The target is an Hpt domain-containing protein from Leptospiraceae.

Target sequence: MNDPEDQAWLKDMIVSLLENMTVRMQNLTELVQSKEAKELQAELHQIKGVAANFGLAAMSKLVVEAEAKVKEGDIEGSVSLSIQVPPVWEETKKELQAKFK

Starting binder: NLIFERFKRLLHFIAEEDDDEDTKVILLSIILQALLQFAEENDPEDYDEDEVEDVLDIFESIAKEIVGEEYRDMLDNQLDRFRRFIRFKFHR

The two are predicted to dock like this:
Amino acid sequence: MNDPEDQAWLKDMIVSLLENMTVRMQNLTELVQSKEAKELQAELHQIKGVAANFGLAAMSKLVVEAEAKVKEGDIEGSVSLSIQVPPVWEETKKELQAKFK
Amino acid sequence: NLIFERFKRLLHFIAEEDDDEDTKVILLSIILQALLQFAEENDPEDYDEDEVEDVLDIFESIAKEIVGEEYRDMLDNQLDRFRRFIRFKFHR
Repeated sequence: MNDPEDQAWLKDMIVSLLENMTVRMQNLTELVQSKEAKELQAELHQIKGVAANFGLAAMSKLVVEAEAKVKEGDIEGSVSLSIQVPPVWEETKKELQAKFK
Repeated sequence: NLIFERFKRLLHFIAEEDDDEDTKVILLSIILQALLQFAEENDPEDYDEDEVEDVLDIFESIAKEIVGEEYRDMLDNQLDRFRRFIRFKFHR
């Protein structure tokens, strides 16, 4: 990289995304176990917004459907999709971390 | 304002890197979200609407050049929301 301030600035933005998603994934993991429908719906809504704003296309597909299922009362269907979200995030996180620490 | 030149440099850097399409989409989105945060946190008197629009035009041009149709809808939606926010902020 030819401008270290630009590189550091981009890295800070990536770190902020990683920190937010760590919290989202921890909350989601707890909620797939507890199966508290209103809380699960709220967390999925937050993850949906983050995925849309940050271009996380694979995650977005999962959480859009998972939110729809919990809204219609299909808690188990929502949980089945929601458990797939953290592994998708881990793949994305590894790619971003390999690019910038 | 020097921050807008940084945004432009980073957008071009991402466009030229040898990264997978899905990684480029995420990085472009990160840049757009960072620009949105700057615009939200700073008063309209501290920067020009044209400076923001110049960056958004570069973002749109890069997305059209390097991003397939599947991802393009996602980036277009981000861009549309941003442009509506800027119109609201400068024309209130």

Every structure and binding outcome here is a prediction, with no laboratory measurement behind it.

## Variant 1: Ile26 and Ser29

The binder with Ile26Leu and Ser29Ala, both in helix 2, is a weaker predicted hit than its parent, our starting design. Leucine keeps the contact with target Leu96 but trades Leu56 for Phe54, while alanine gives up serine's hydrogen bond to the target's Gly55 backbone. With two swaps at once, we can't say which matters, and we keep neither.

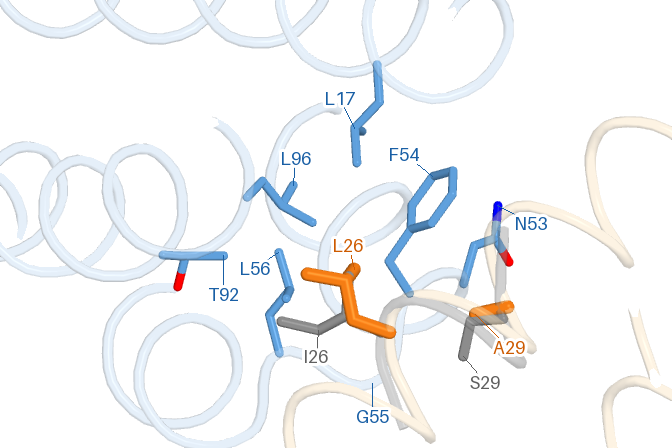
Ile26Leu and Ser29Ala, with old side chains gray, new ones orange, and target residues, including Phe54, Gly55, Leu56 and Leu96, blue. Only one of the repeated predictions is pictured each time, with dashes for its possible hydrogen bonds; some don't hold up in repeat predictions, and the text doesn't count them.

## Variant 2: Ser29

Put simply, Ser29Val is predicted to leave the binder sticking about as before. The hydrogen bond to target Gly55 goes again, but valine rests against Asn53 as well as Phe54. Either that bond is dispensable or the added packing makes up for it. The parent stays.

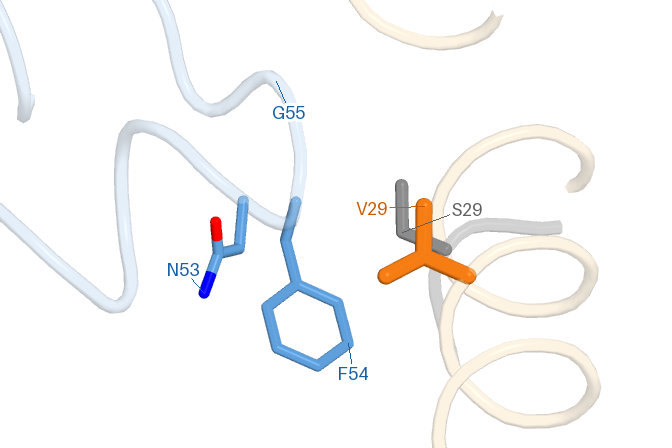
Ser29Val beside target Asn53, Phe54 and Gly55.

## Variant 3: Ile30

Now, when it comes to Ile30Thr in helix 2, predicted binding gets better. Isoleucine lies against target Met13, Leu17 and Phe54; threonine keeps Met13 and Phe54 and meets Ile14 in place of Leu17. No new hydrogen bond appears, so perhaps the smaller branched side chain simply fits this hydrophobic patch more comfortably. This becomes the parent.

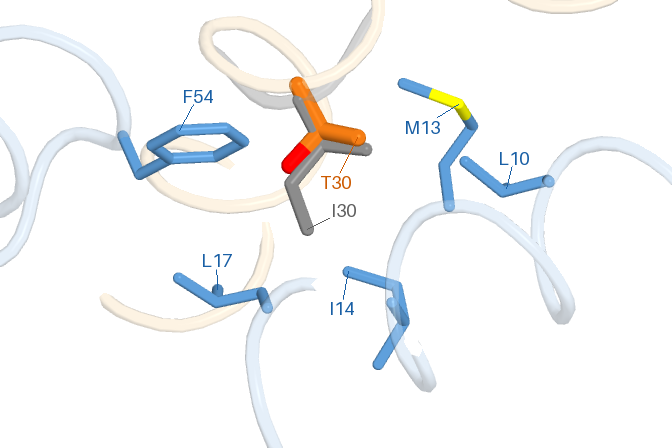
Ile30Thr among target Met13, Ile14, Leu17 and Phe54.

## Variant 4: Phe13, Glu17 and Ile26

If Phe13Val, Glu17Ser and Ile26Ala go ahead, the parent is expected to be much the better binder. All three shorten a side chain. In helix 1, valine loses most of the ring's contact with target Met1 and Gln7. In the following loop, serine drops the salt bridge to target Lys99, and in helix 2, alanine only grazes target Leu56 and Leu96. The losses probably add up, and we discard the set.

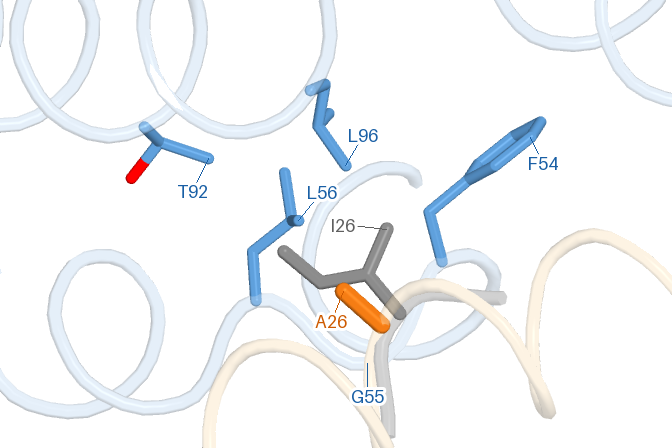
Ile26Ala with target Phe54, Gly55, Leu56 and Leu96.

## Variant 5: Glu17

With Glu17Met alone, we get a weaker predicted hit than the parent. Methionine still lies along target Lys99 but cannot form glutamate's salt bridge, and binder Leu27 loses touch with that lysine too. Nonpolar contact seems a poor substitute for the charge pair, so Glu17 stays.

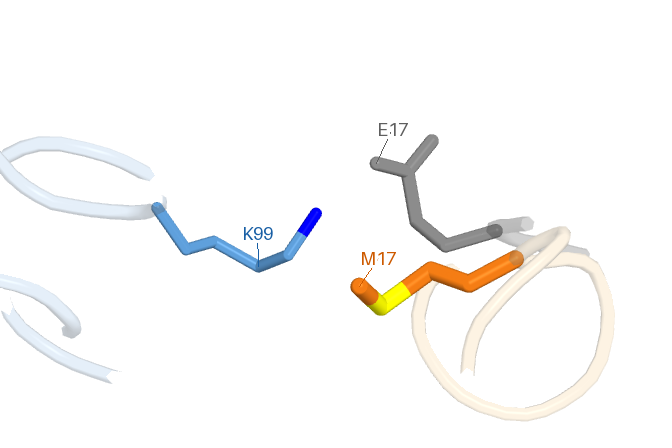
Glu17Met next to target Lys99.

## Variant 6: Asp19

Asp19Val, in the same loop, makes the modelled binder stick less tightly. Aspartate both touches target Lys99 and pairs with its charge; valine only touches it, and binder Leu27 again loses its contact there. The lysine's amino group probably wants a polar partner at this position, and we leave the swap behind.

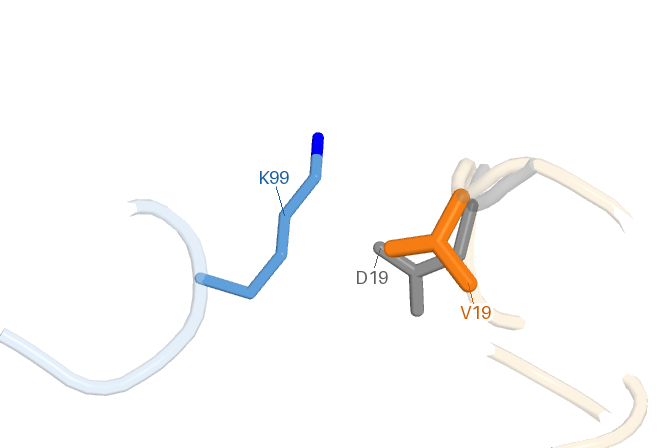
Asp19Val next to target Lys99.

## Variant 7: Asp19, Asp22 and Ile26

When it comes to Asp19Gln, Asp22Glu and Ile26Ala together, predicted binding gets much worse. Glutamine reaches target Lys99 without a salt bridge or hydrogen bond. Glutamate, in helix 2, leaves a negative charge near target Glu95, just as aspartate does. Alanine once more scarcely reaches target Leu56 and Leu96. Two large setbacks now share Ile26Ala, which makes it a suspect, though both also lose a salt bridge. The parent stands.

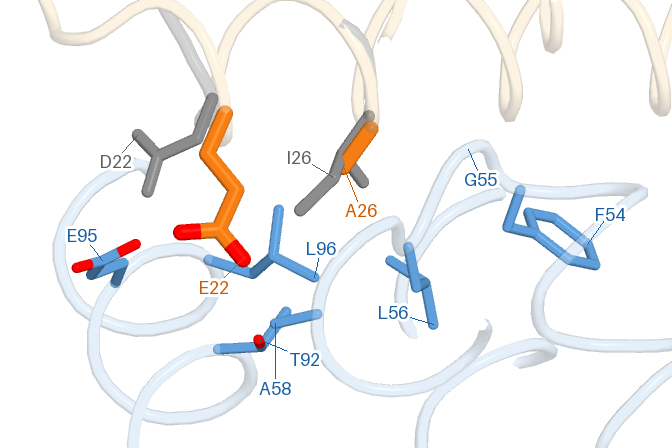
Ile26Ala and Asp22Glu near target Leu56, Glu95 and Leu96.

## Variant 8: Arg81

If we make Arg81Thr in helix 4, the parent is roughly matched in predicted binding. In this parent, arginine only brushes target Asn53 and Ala52, and threonine makes no lasting contact. There seems little to lose at this edge of the interface, and we carry on with arginine.

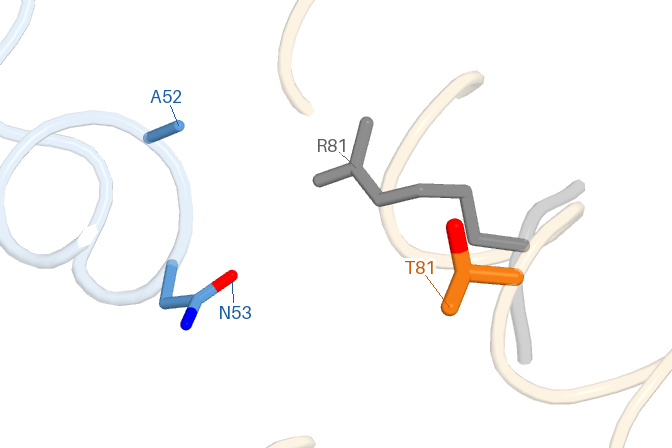
Arg81Thr with target Ala52 and Asn53.

## Variant 9: Leu10 and Tyr71

The binder with Leu10Ser and Tyr71Phe is computed to be a weaker hit than the parent. The binder's Leu10, in helix 1, nestles among target Met1, Asp6, Trp9 and Leu10, whereas serine just skims Met1 and Trp9. In helix 4, phenylalanine preserves tyrosine's contact with target Ala57. Losing the leucine is the likelier cause, though it isn't tested alone. Neither swap is kept.

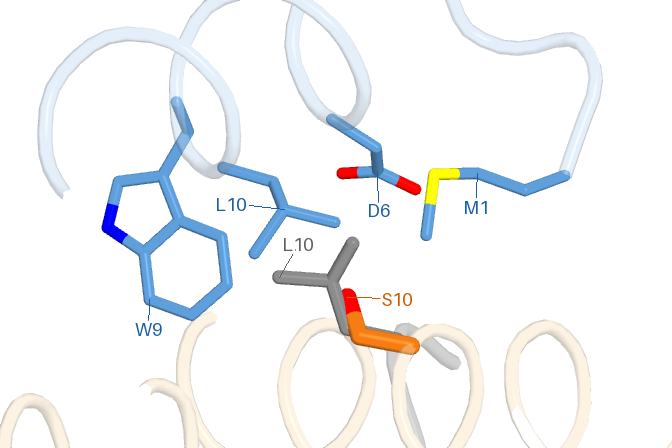
Leu10Ser facing target Met1, Asp6, Trp9 and Leu10.

## Variant 10: Ile3, Ile26 and Ala34

Put simply, Ile3Met, Ile26Val and Ala34Gly are predicted to make the binder stick more tightly. Methionine in helix 1 just reaches target Trp9, where the parent's isoleucine has no stable contact. Valine, branched like isoleucine, holds on to target Leu56 and Leu96. Glycine in helix 2 actually has less contact than alanine with target Trp9 and Met13. These contacts don't readily explain the gain, and all three swaps enter the parent together.

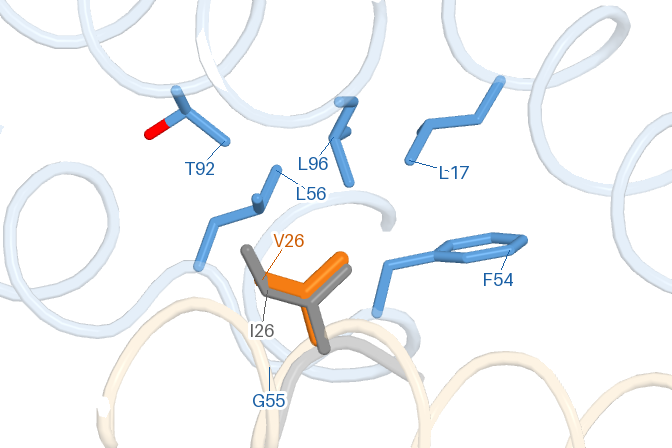
Ile26Val with target Phe54, Leu56 and Leu96.

## Variant 11: Phe13 and Asp22

Turning to Phe13Trp and Asp22Gln, predicted binding improves. This parent's phenylalanine touches target Asn2 and Gln7, while the larger tryptophan spans Met1, Gln7, Leu10 and Lys99. Its aspartate has no settled partner, while neutral glutamine hydrogen-bonds to the target's Gly55 backbone and leans on Leu56.

Some contacts go, including binder Ser29's bond to that same glycine. Either swap could plausibly supply the gain, and both pass into the new parent.

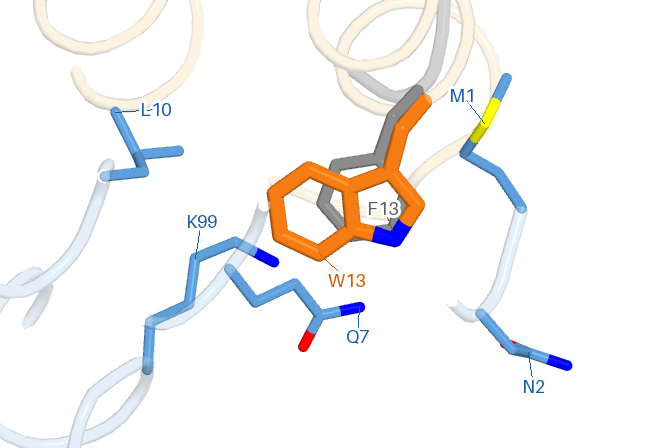
Phe13Trp among target Met1, Asn2, Gln7, Leu10 and Lys99.

## Variant 12: Arg9 and Gln22

If Arg9Gln and Gln22Met go in, the parent is predicted to be the better binder by far. Arg9, in helix 1, forms salt bridges with target Asp3 and Asp6, which uncharged glutamine hardly touches. Methionine at 22 gives up the bond to target Gly55 and the contact with Leu56, settling against Thr92. Each swap removes polar pairing, so both may contribute. We keep the parent.

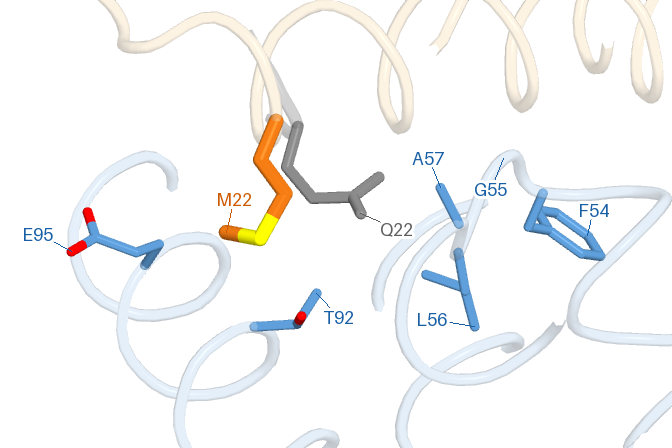
Gln22Met near target Gly55, Leu56 and Thr92.

## Variant 13: Asp20, Ile31 and Gly34

With Asp20Glu, Ile31Leu and Gly34Met, we have a far weaker predicted hit. The loop's acid at 20 moves away from target Glu95, which ought to be harmless. In helix 2, leucine loses isoleucine's contact with target Trp9, while methionine presses against target Trp9, Leu10 and Met13. Binder Gln22 also loses its hold on target Gly55 and Leu56. Perhaps bulk at 34 nudges the helix out of place despite adding contacts, but we can't separate the swaps. None goes forward.

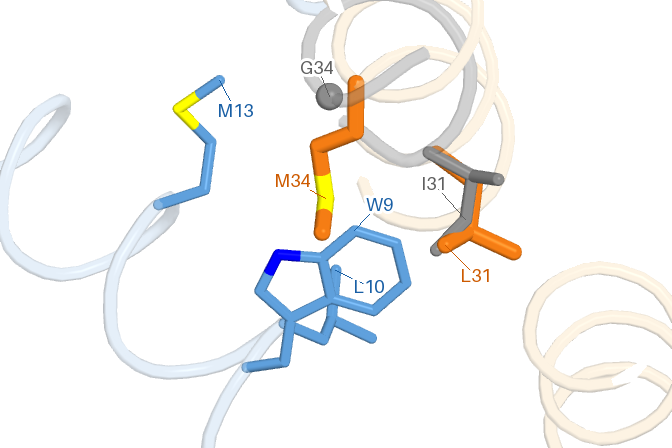
Gly34Met and Ile31Leu with target Trp9, Leu10 and Met13.

## Variant 14: Val26 and Leu27

Val26Tyr and Leu27Asn are expected to make the binder stick much less tightly. In the parent, these helix 2 residues cover a largely hydrophobic surface, valine meeting target Leu96 and leucine meeting Ile14, Lys99 and Phe100. The variant can't be placed reliably on the target, so we have no new contacts to read. A bulky ring beside a polar amide may spoil the fit. The parent remains.

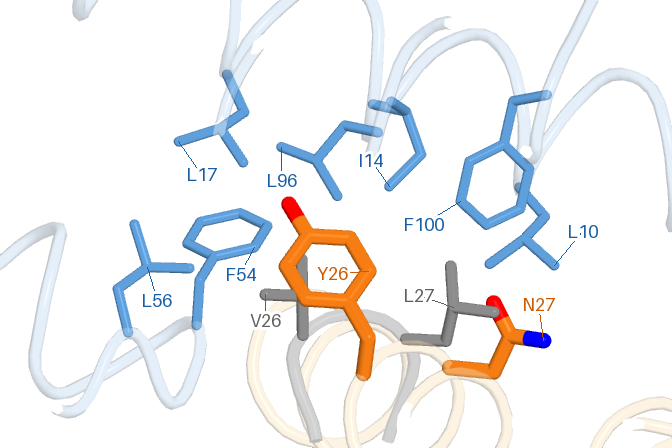
Val26Tyr and Leu27Asn with target Ile14, Leu56, Leu96 and Phe100.

## Variant 15: Ser29

As for Ser29Arg, predicted binding gets far worse. Serine here hydrogen-bonds to the target's Phe54 backbone; arginine bonds to the Ala52 backbone and spreads over Asn53, Phe54 and Gly55. Meanwhile, binder Gln78 loses its bonds to the backbone of target Ala52 and Asn53, and binder Met74 leaves target Leu56. Since valine is tolerated in the starting design, the likely trouble is a long, charged side chain displacing helix 4's contacts. Serine stays.

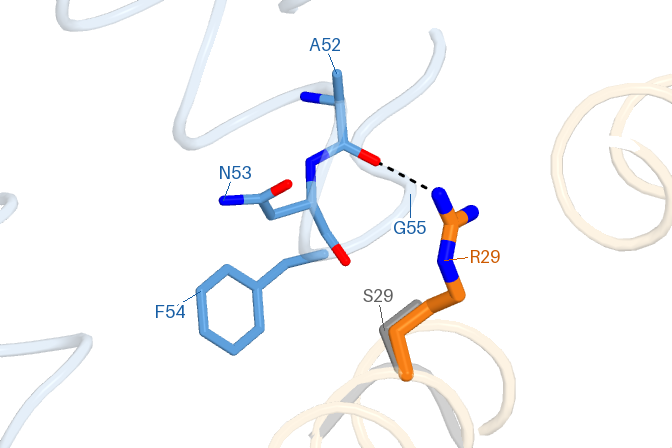
Ser29Arg along target Ala52, Asn53, Phe54 and Gly55.

## Variant 16: Arg6, Tyr71 and Met74

If we take Arg6His, Tyr71Asp and Met74Phe, the parent stays far ahead in predicted binding. In helix 1, histidine still touches target Asp6 but loses arginine's salt bridges to Glu5 and Asp6 and its contact with Trp9. In helix 4, aspartate lets go of target Ala57, and phenylalanine keeps Gly55 but trades Leu56 and Ala57 for Ala52. The damage could come from either helix, and we drop all three.

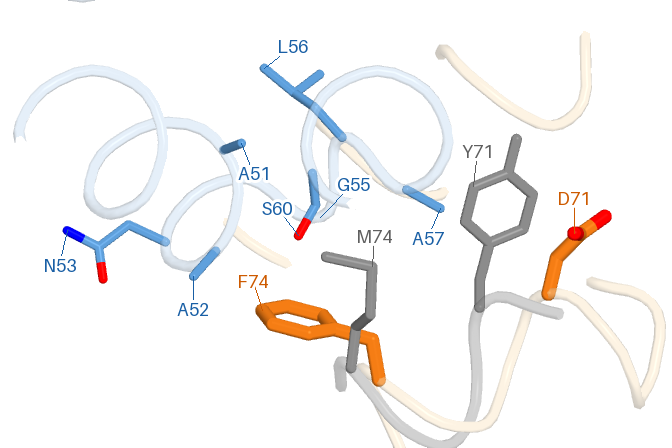
Met74Phe and Tyr71Asp near target Ala52, Gly55, Leu56 and Ala57.

## Variant 17: Leu10 and Leu27

The binder with Leu10Ala and Leu27Lys is modelled as a much weaker hit. Alanine no longer reaches target Asp6, Trp9 or Leu10. Lysine keeps target Phe100 but loses Ile14 and Lys99, and binder Glu17's salt bridge to Lys99 goes too. Lost hydrophobic packing and a new positive charge near the target's lysine may both hurt, so the leucines stay.

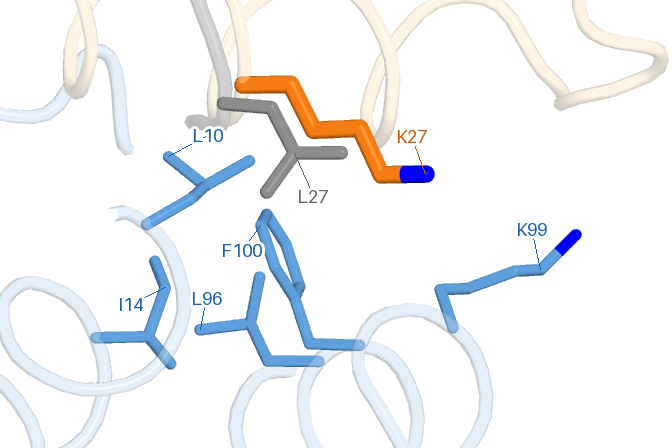
Leu27Lys with target Ile14, Lys99 and Phe100.

## Variant 18: Asp19

Put simply, Asp19Asn is predicted to leave the binder holding about as tightly as before. Asparagine stays against target Lys99 and replaces the salt bridge with a hydrogen bond. Alongside the valine and glutamine variants, this suggests that a short polar side chain matters more here than charge itself. The parent is unchanged.

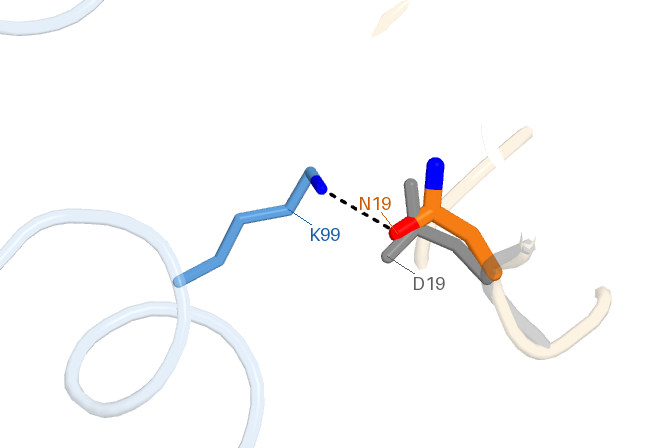
Asp19Asn next to target Lys99.

## The overall picture

The best design is variant 11, predicted to bind far better than the start. It carries Ile3Met, Phe13Trp, Asp22Gln, Ile26Val, Ile30Thr and Ala34Gly.

Final binder: NLMFERFKRLLHWIAEEDDDEQTKVVLLSTILQGLLQFAEENDPEDYDEDEVEDVLDIFESIAKEIVGEEYRDMLDNQLDRFRRFIRFKFHR

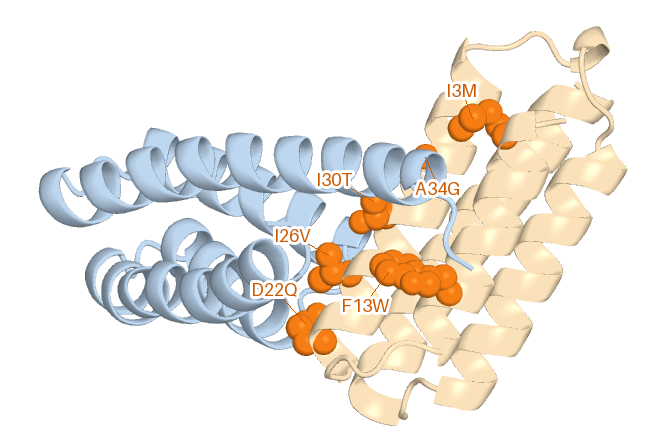
The whole final complex, with the target pale blue, the binder pale orange and side chains that differ from the start as orange spheres.

So what does this target want? Many swaps come in groups, so much of the answer is inference. In helix 1, the predictions favor arginines at 6 and 9 against the target's acidic Asp3, Glu5 and Asp6, leucine at 10 against target Trp9, and a large aromatic at 13. In the loop, they favor polar partners for target Lys99: glutamate at 17, and aspartate or asparagine at 19.

In helix 2, they favor glutamine at 22 to bond with the target backbone, a compact branched residue at 26 against target Leu96, and a hydrophobic one at 27 against target Ile14 and Phe100. Small residues suit 29, 30 and 34, with threonine at 30 the only gain traced to a single swap. In helix 4, they favor keeping an aromatic at 71 and methionine at 74 over target Ala57, with Gln78 free to reach the target backbone.

The predictions argue against stripping helix 1 of its arginines, putting nonpolar residues at 17 or 19, cutting 10 or 26 down to alanine, making 27 polar, or crowding 26, 29 or 34 with a large side chain.